Mutations at a nanobody interface with UPF0342 protein ABC1519

A phenylalanine projects from a helix of the target, UPF0342 protein ABC1519 from Shouchella clausii, and meets the CDR3 loop of a 125-residue nanobody amid a surface rich in glutamines. Every structure and binding verdict here is a prediction drawn from a modeled interface, not a measurement.

Target sequence: MSNAYDKAHELKEALAETQEFKSLYDLHRQIDADDIAKKMLENFRKLQLDLQQKQMQGVQISEEEAQQAQQQFELVSQHELISKLMDAEQRLSVIITDLNKIITEPLERIYGEPPQEQ

Starting binder: EVQLVESGGGLVQPGGSLRLSCAASGFTIRNDIMSWVRQAPGKGLEWIGRIDLLGTTSYNPSLKSLVTISRDNSKNTLYLQMNSLRAEDTATYYCAKDPFFLSGGGIVSGIFGYWGQGTTVTVSS

In silico complex, binder last:
């Protein structure tokens, strides 16, 4: 008899075999080995976290901060490895979201389905 | 290719309500973190809130009681419902498709990525 945790471990193994997961893993290895790409990504993530903290606190972001942040985003998004990483993260996040929806589907029978999703 | 078009702005009296729309094309809004931001004349950008891939919303604490973000995935459209509007809510309102990083997770401001040209709300008698 299988329980939900045994099936979850099988799902974990299946997820690790997806092209989406393998691509993300490989891109992280490539970025970690590229000092320029690694620093660019670290700097962008720090900026992202700083702005996220301001948003959580309700603090306005000045036009100068916004322009600087947009310039940094444009810079990192033009980098070949980082743009591929962003795309890979997006693809994997869709899979994770879809799996979560499958796992929670029985709860919709109890609480009802949210309005129209297609 | 990615486009976001805000609509629904206009003149509204204090105490009124308004629902803004953001029609998206070139991507599927269900697959992204979507945000609303606003900018009052002569002020900085003020983050209003976001909706994530699971449909979970988060809001600017100062605006939480006045706004509701929702989406209609079948129409690929994001909404911002605003109630009890005041003169200080006069602003240009933008929707944004935020970049998503699993390792960075959480709220991303509407500054990054793609955003629309905005729709103007004027709250005046």

Numbering runs sequentially along each chain and follows no antibody scheme. Initially, the binder's CDR3 covers that phenylalanine, target F73, and the neighboring F44, L47 and L51. CDR1 and CDR2 lie against target S93 to N100, while the framework meets target Q55 to A66. Each round mutates the parent sequence, meaning the best binder so far.

Round 1 changes I to F at position 111 in CDR3, where the isoleucine rests against target I61 and A66. The mutant is predicted to outperform the parent sequence and replaces it. The phenylalanine keeps target I61 and trades A66 for L51, while binder R50 gains a hydrogen bond to target Q55 and binder Y114 reaches target F73. The ring may seat the loop better on this nonpolar surface in the present background.

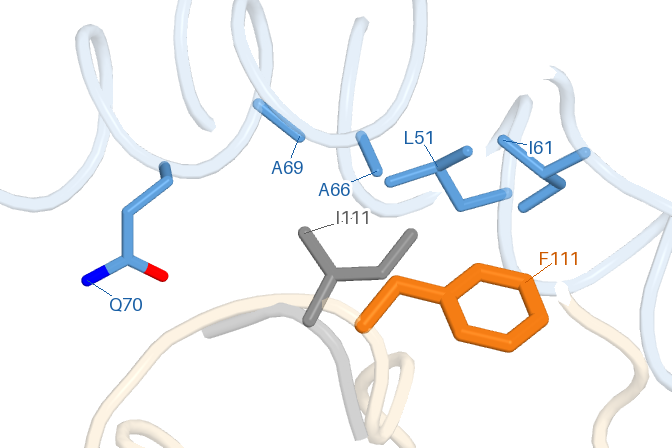
I to F at position 111 near target L51, I61 and A66, with the old side chain gray, the new one orange and target residues blue. Only one of the repeated predictions is pictured each time, with dashes for its possible hydrogen bonds; the text goes by what most predictions agree on, which may be fewer bonds.

Round 2 changes F to T at position 101, a CDR3 residue lying against target E89. The computed binding verdict is steady, and the parent sequence stays. The pose shifts, and the threonine hydrogen bonds to target Q90 and touches S93. These contacts, with new framework links to target Q116 and E117, may offset the lost ring and the lost bond from binder R50 to target Q55.

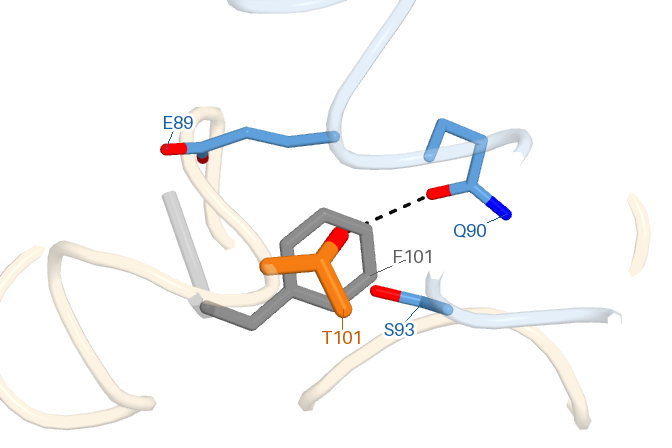
F to T at position 101, with target E89, Q90 and S93.

Round 3 alters CDR1 with R to H at position 30 and N to Q at position 31. The arginine sits near the like-charged target K101, and the asparagine touches target V94 and makes a backbone hydrogen bond with Q90. Calculations indicate that the pair disfavors complex formation, so it is dropped. The glutamine preserves the asparagine's contacts, but the histidine finds no stable partner. Lost attraction to target D98, the arginine's partner in the starting design, might contribute, although neither mutation is isolated.

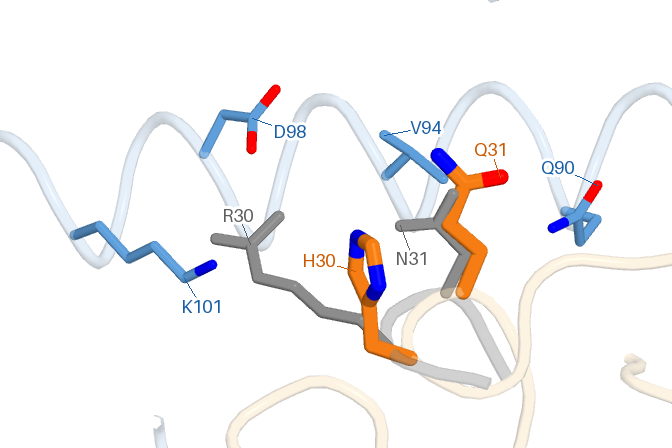
R to H at position 30 and N to Q at position 31, with target Q90, V94, D98 and K101.

Round 4 combines L to A at position 102 with S to F at position 103 in CDR3. The leucine contacts target E89 and L92, and the serine contacts target R45. The combination is predicted to be neutral for binding and is not kept. In a shifted pose, the alanine only grazes target R45, while the phenylalanine covers target E89, L92 and S93. One bulky side chain appears to take over from the other.

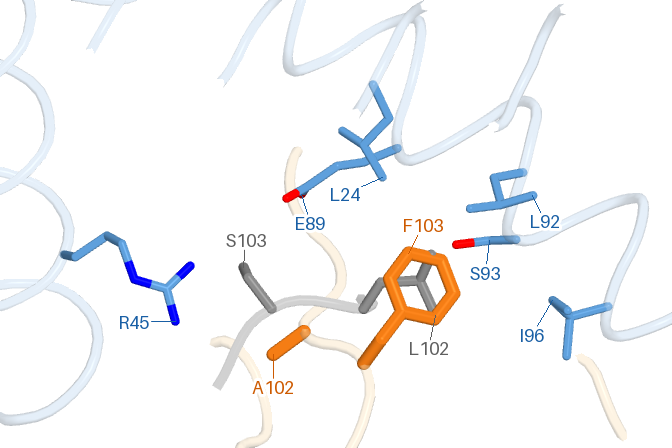
L to A at position 102 and S to F at position 103, with the old binder laid onto the new pose near target R45, E89, L92 and S93.

Round 5 changes S to G at position 103, removing the side chain beside target R45. In the model this matches the parent sequence, which is retained. The glycine makes only glancing contact with target R45 and E89, and binder I107 gains a backbone hydrogen bond with target Q48. The serine's contribution seems small or easily replaced.

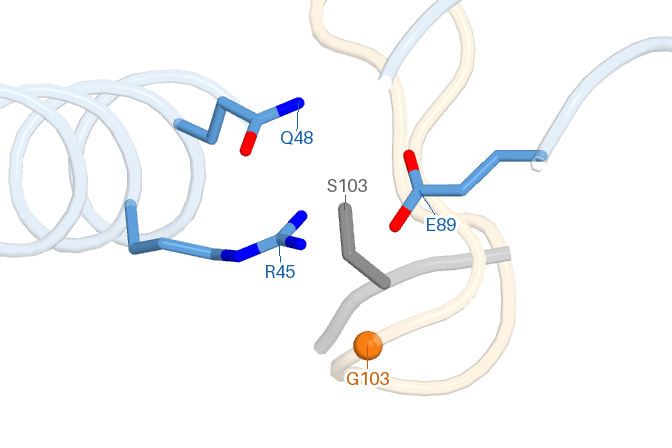
S to G at position 103, with target R45, Q48 and E89.

Round 6 changes G to A at position 113, late in CDR3, where the glycine has a backbone hydrogen bond with target Q70. Predicted binding improves, and the mutation is carried forward. The alanine keeps that bond and adds contact with target F73. Elsewhere, binder R71 forms a salt bridge with target E117, and CDR3 gains contacts with target Q52 and Q90. A methyl group against the aromatic ring plausibly buries more nonpolar surface, though the other changes may share the credit.

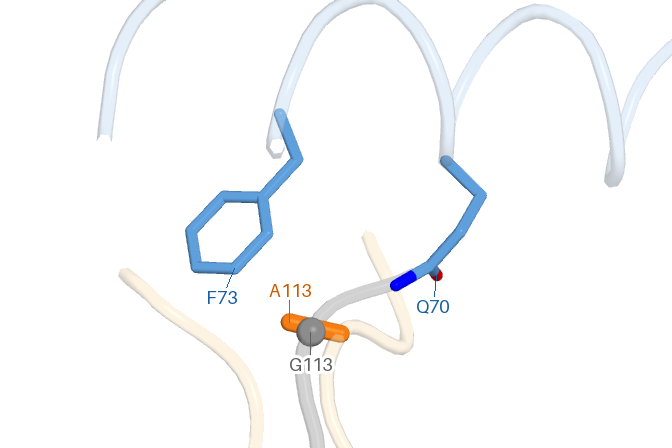
G to A at position 113, with target Q70 and F73.

Round 7 pairs L to K at position 54 in CDR2 with V to L at position 108 in CDR3. The original leucine touches target T97 and N100, and the valine touches target L49. Calculations indicate that the pair strongly disfavors complex formation, and it is discarded. The binder can no longer be placed reliably, so contacts cannot explain the result. Repulsion between the lysine and target K101, or crowding by the larger residue at 108, remains conjecture.

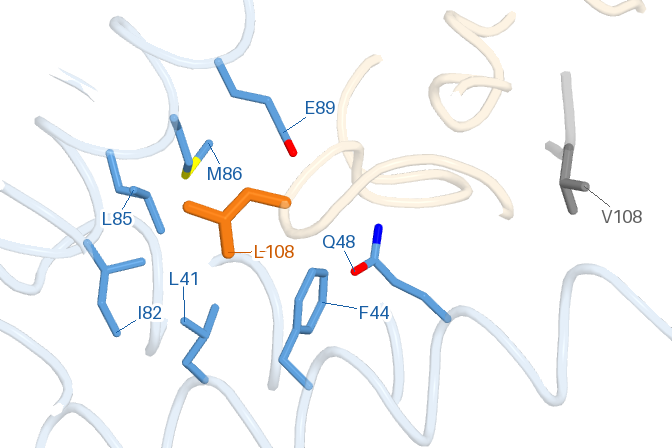
V to L at position 108, with the old binder laid onto the new pose near target F44, Q48, M86 and E89.

Round 8 makes N to D at position 31 and L to A at position 54. The asparagine engages target Q90 and V94, and the leucine lies on target T97 and N100. Together the mutations are predicted to benefit binding, and both enter the parent sequence. The aspartate keeps the same contacts, while the alanine only brushes target T97 and E117. The contacts do not account for the gain, though an added negative charge may suit the region around target K101.

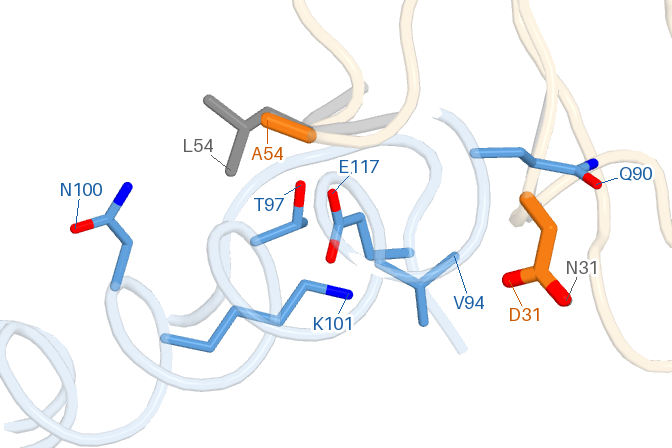
N to D at position 31 and L to A at position 54, with target Q90, V94, T97, N100 and K101.

Round 9 introduces F to A at position 100 and S to A at position 109 in CDR3. The phenylalanine leans on target Q90 and S93, and the serine has a backbone hydrogen bond with target Q52. The variant is computed to match the parent sequence and is set aside. Binder A109 keeps the bond, which presumably needs no hydroxyl, while binder A100 scarcely reaches target Q48 and E89. The ring may gain little from its polar neighbors.

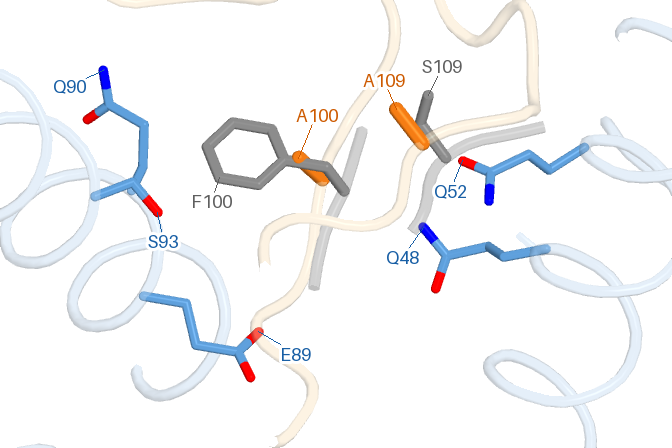
F to A at position 100 and S to A at position 109, with target Q48, Q52, E89, Q90 and S93.

Round 10 applies G to E at position 106 and F to V at position 111, both in CDR3. The glycine has no persistent target contact, whereas the phenylalanine now sits among target F44, L51, A69, Q70 and F73. The modeled verdict is improved binding, and both mutations are kept. The glutamate also lacks a stable partner. The valine settles against target F44, L47, Q48 and A69, and binder P99 reaches target F44. A compact hydrophobic residue may let the loop fit more closely in this background, but an indirect effect of the glutamate cannot be excluded.

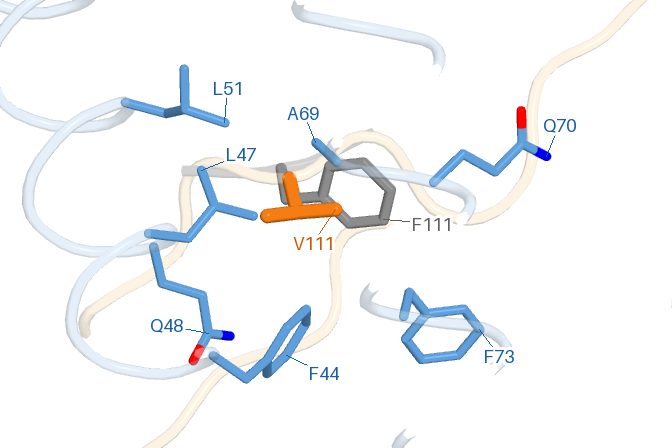
F to V at position 111, with target F44, L47, Q48, L51, A69 and F73.

Round 11 makes P to V at position 99 and V to I at position 111. The CDR3 proline touches target F44 and F73 and has a backbone hydrogen bond with Q48, and the original valine meets target F44, L47, Q48 and A69. Calculations indicate no clear effect on complex formation, so the parent sequence stands. Both replacements preserve these contacts, and the isoleucine adds target L51. The patch appears to accept aliphatic side chains of similar size.

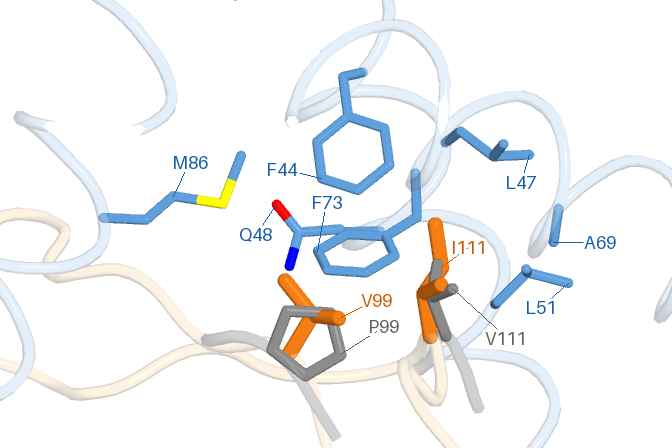
P to V at position 99 and V to I at position 111, with target F44, L47, Q48, L51 and F73.

Round 12 changes L to Y at position 53 in CDR2, where the leucine nestles against target S93, V94 and T97. The mutation is predicted to be detrimental to binding and is rejected. The tyrosine touches the same residues, but binder F100 loses contact with target S93. The larger, more rigid side chain probably fits this helix face less well than leucine.

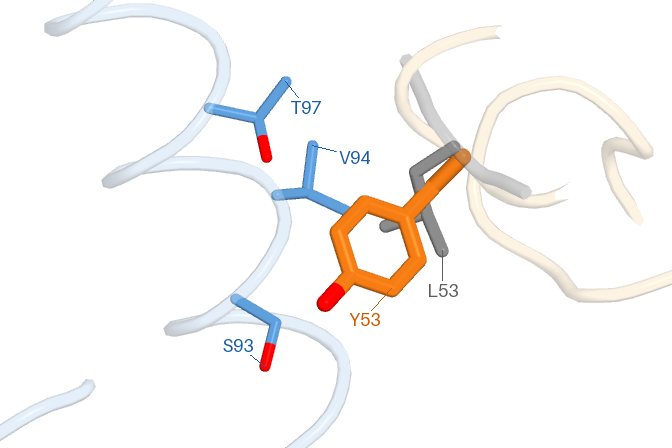
L to Y at position 53, with target S93, V94 and T97.

Round 13 changes R to N at position 30, where the arginine forms a salt bridge with target D98 close to K101. The mutant is predicted to equal the parent sequence and is not adopted. The asparagine merely skims target E117. Removing the charge eliminates both an attraction and a repulsion, which may roughly cancel. Loss of the arginine alone is therefore an unlikely explanation for round 3.

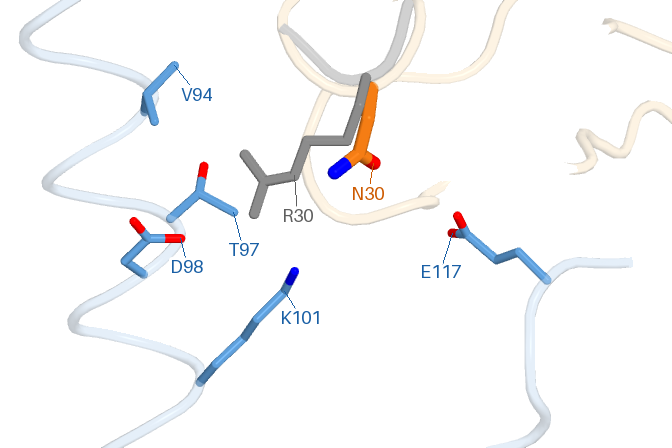
R to N at position 30, with target D98, K101 and E117.

Round 14 combines P to A at position 99 with S to A at position 109. The proline engages target F44, Q48 and F73, and the serine bonds to target Q52. Computed binding holds steady, leaving the parent sequence unchanged. Binder A99 still touches both aromatic rings, and the backbone hydrogen bonds with target Q48 and Q52 persist. Main-chain placement seems to matter more here than the exact side chain.

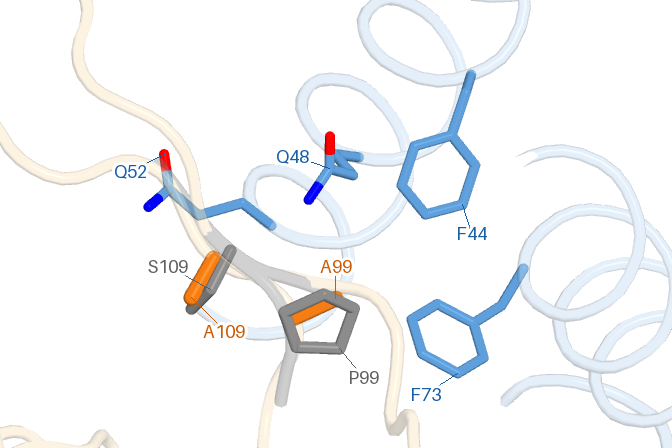
P to A at position 99 and S to A at position 109, with target F44, Q48, Q52 and F73.

Round 15 makes F to L at position 101 and A to G at position 113. The phenylalanine by now lies along target R45, Q48 and L49, and the alanine contacts target Q70 and F73. Calculations indicate that the pair is neutral toward complex formation, and it is not retained. The glycine keeps the backbone bond with target Q70 but loses F73, while the leucine moves to target L41, F44 and M86. That nonpolar packing may compensate for the methyl group favored in round 6.

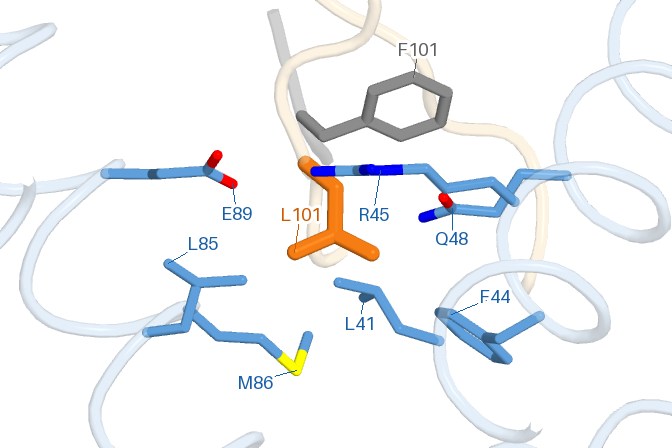
F to L at position 101, with target L41, F44, R45, Q48 and M86.

Round 16 changes L to R at position 102, where the leucine now only lightly touches target E89, S93 and I96. The mutation is expected to be neutral for binding, and the parent sequence remains. The arginine makes a backbone hydrogen bond with target E89 and a hydrogen bond to S93, but no salt bridge. These bonds may only repay the cost of displacing water from polar groups.

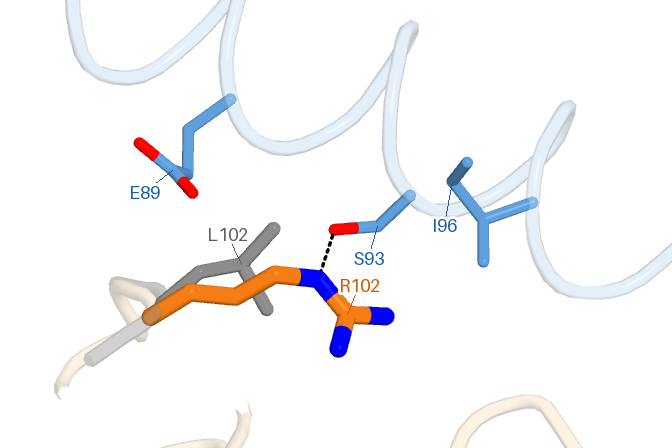
L to R at position 102, with target E89, S93 and I96.

The best design overall comes from round 10. It has a confidently modeled interface and is predicted to bind far better than the starting binder. Its net mutations are N to D at position 31, L to A at position 54, G to E at position 106, I to V at position 111 and G to A at position 113.

Final binder: EVQLVESGGGLVQPGGSLRLSCAASGFTIRDDIMSWVRQAPGKGLEWIGRIDLAGTTSYNPSLKSLVTISRDNSKNTLYLQMNSLRAEDTATYYCAKDPFFLSGGEIVSGVFAYWGQGTTVTVSS

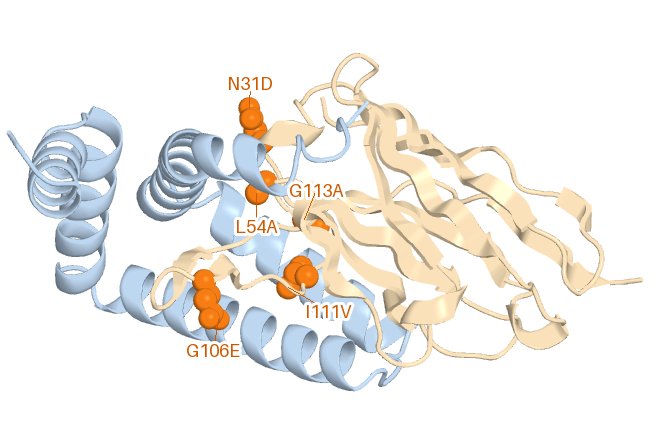
The whole final complex, with the target pale blue, the binder pale orange and side chains that differ from the start as orange spheres.

The predictions favor a binder that covers target F44, L47, A69 and F73 with compact nonpolar CDR3 residues: valine or isoleucine at 111, alanine at 113, and proline, valine or alanine at 99. Backbone hydrogen bonds at binder positions 99, 109, 110 and 113 engage target Q48, Q52, Q55 and Q70, respectively, and framework L45 pairs its backbone with target I61. Along target S93 to T97, the models prefer leucine at binder position 53, with aspartate at 31 and alanine at 54 supported as a pair. Glutamate at 106 is supported only alongside valine at 111.

Binder positions 100 to 103 tolerate varied side chains, and position 30 can give up its salt bridge, with little change in predicted binding. Added contacts with the target's tail, Q116 to Q118, accompany gains, ties and losses alike and are a poor guide. The predictions argue against tyrosine at 53, against histidine at 30 combined with glutamine at 31, and most strongly against lysine at 54 combined with leucine at 108.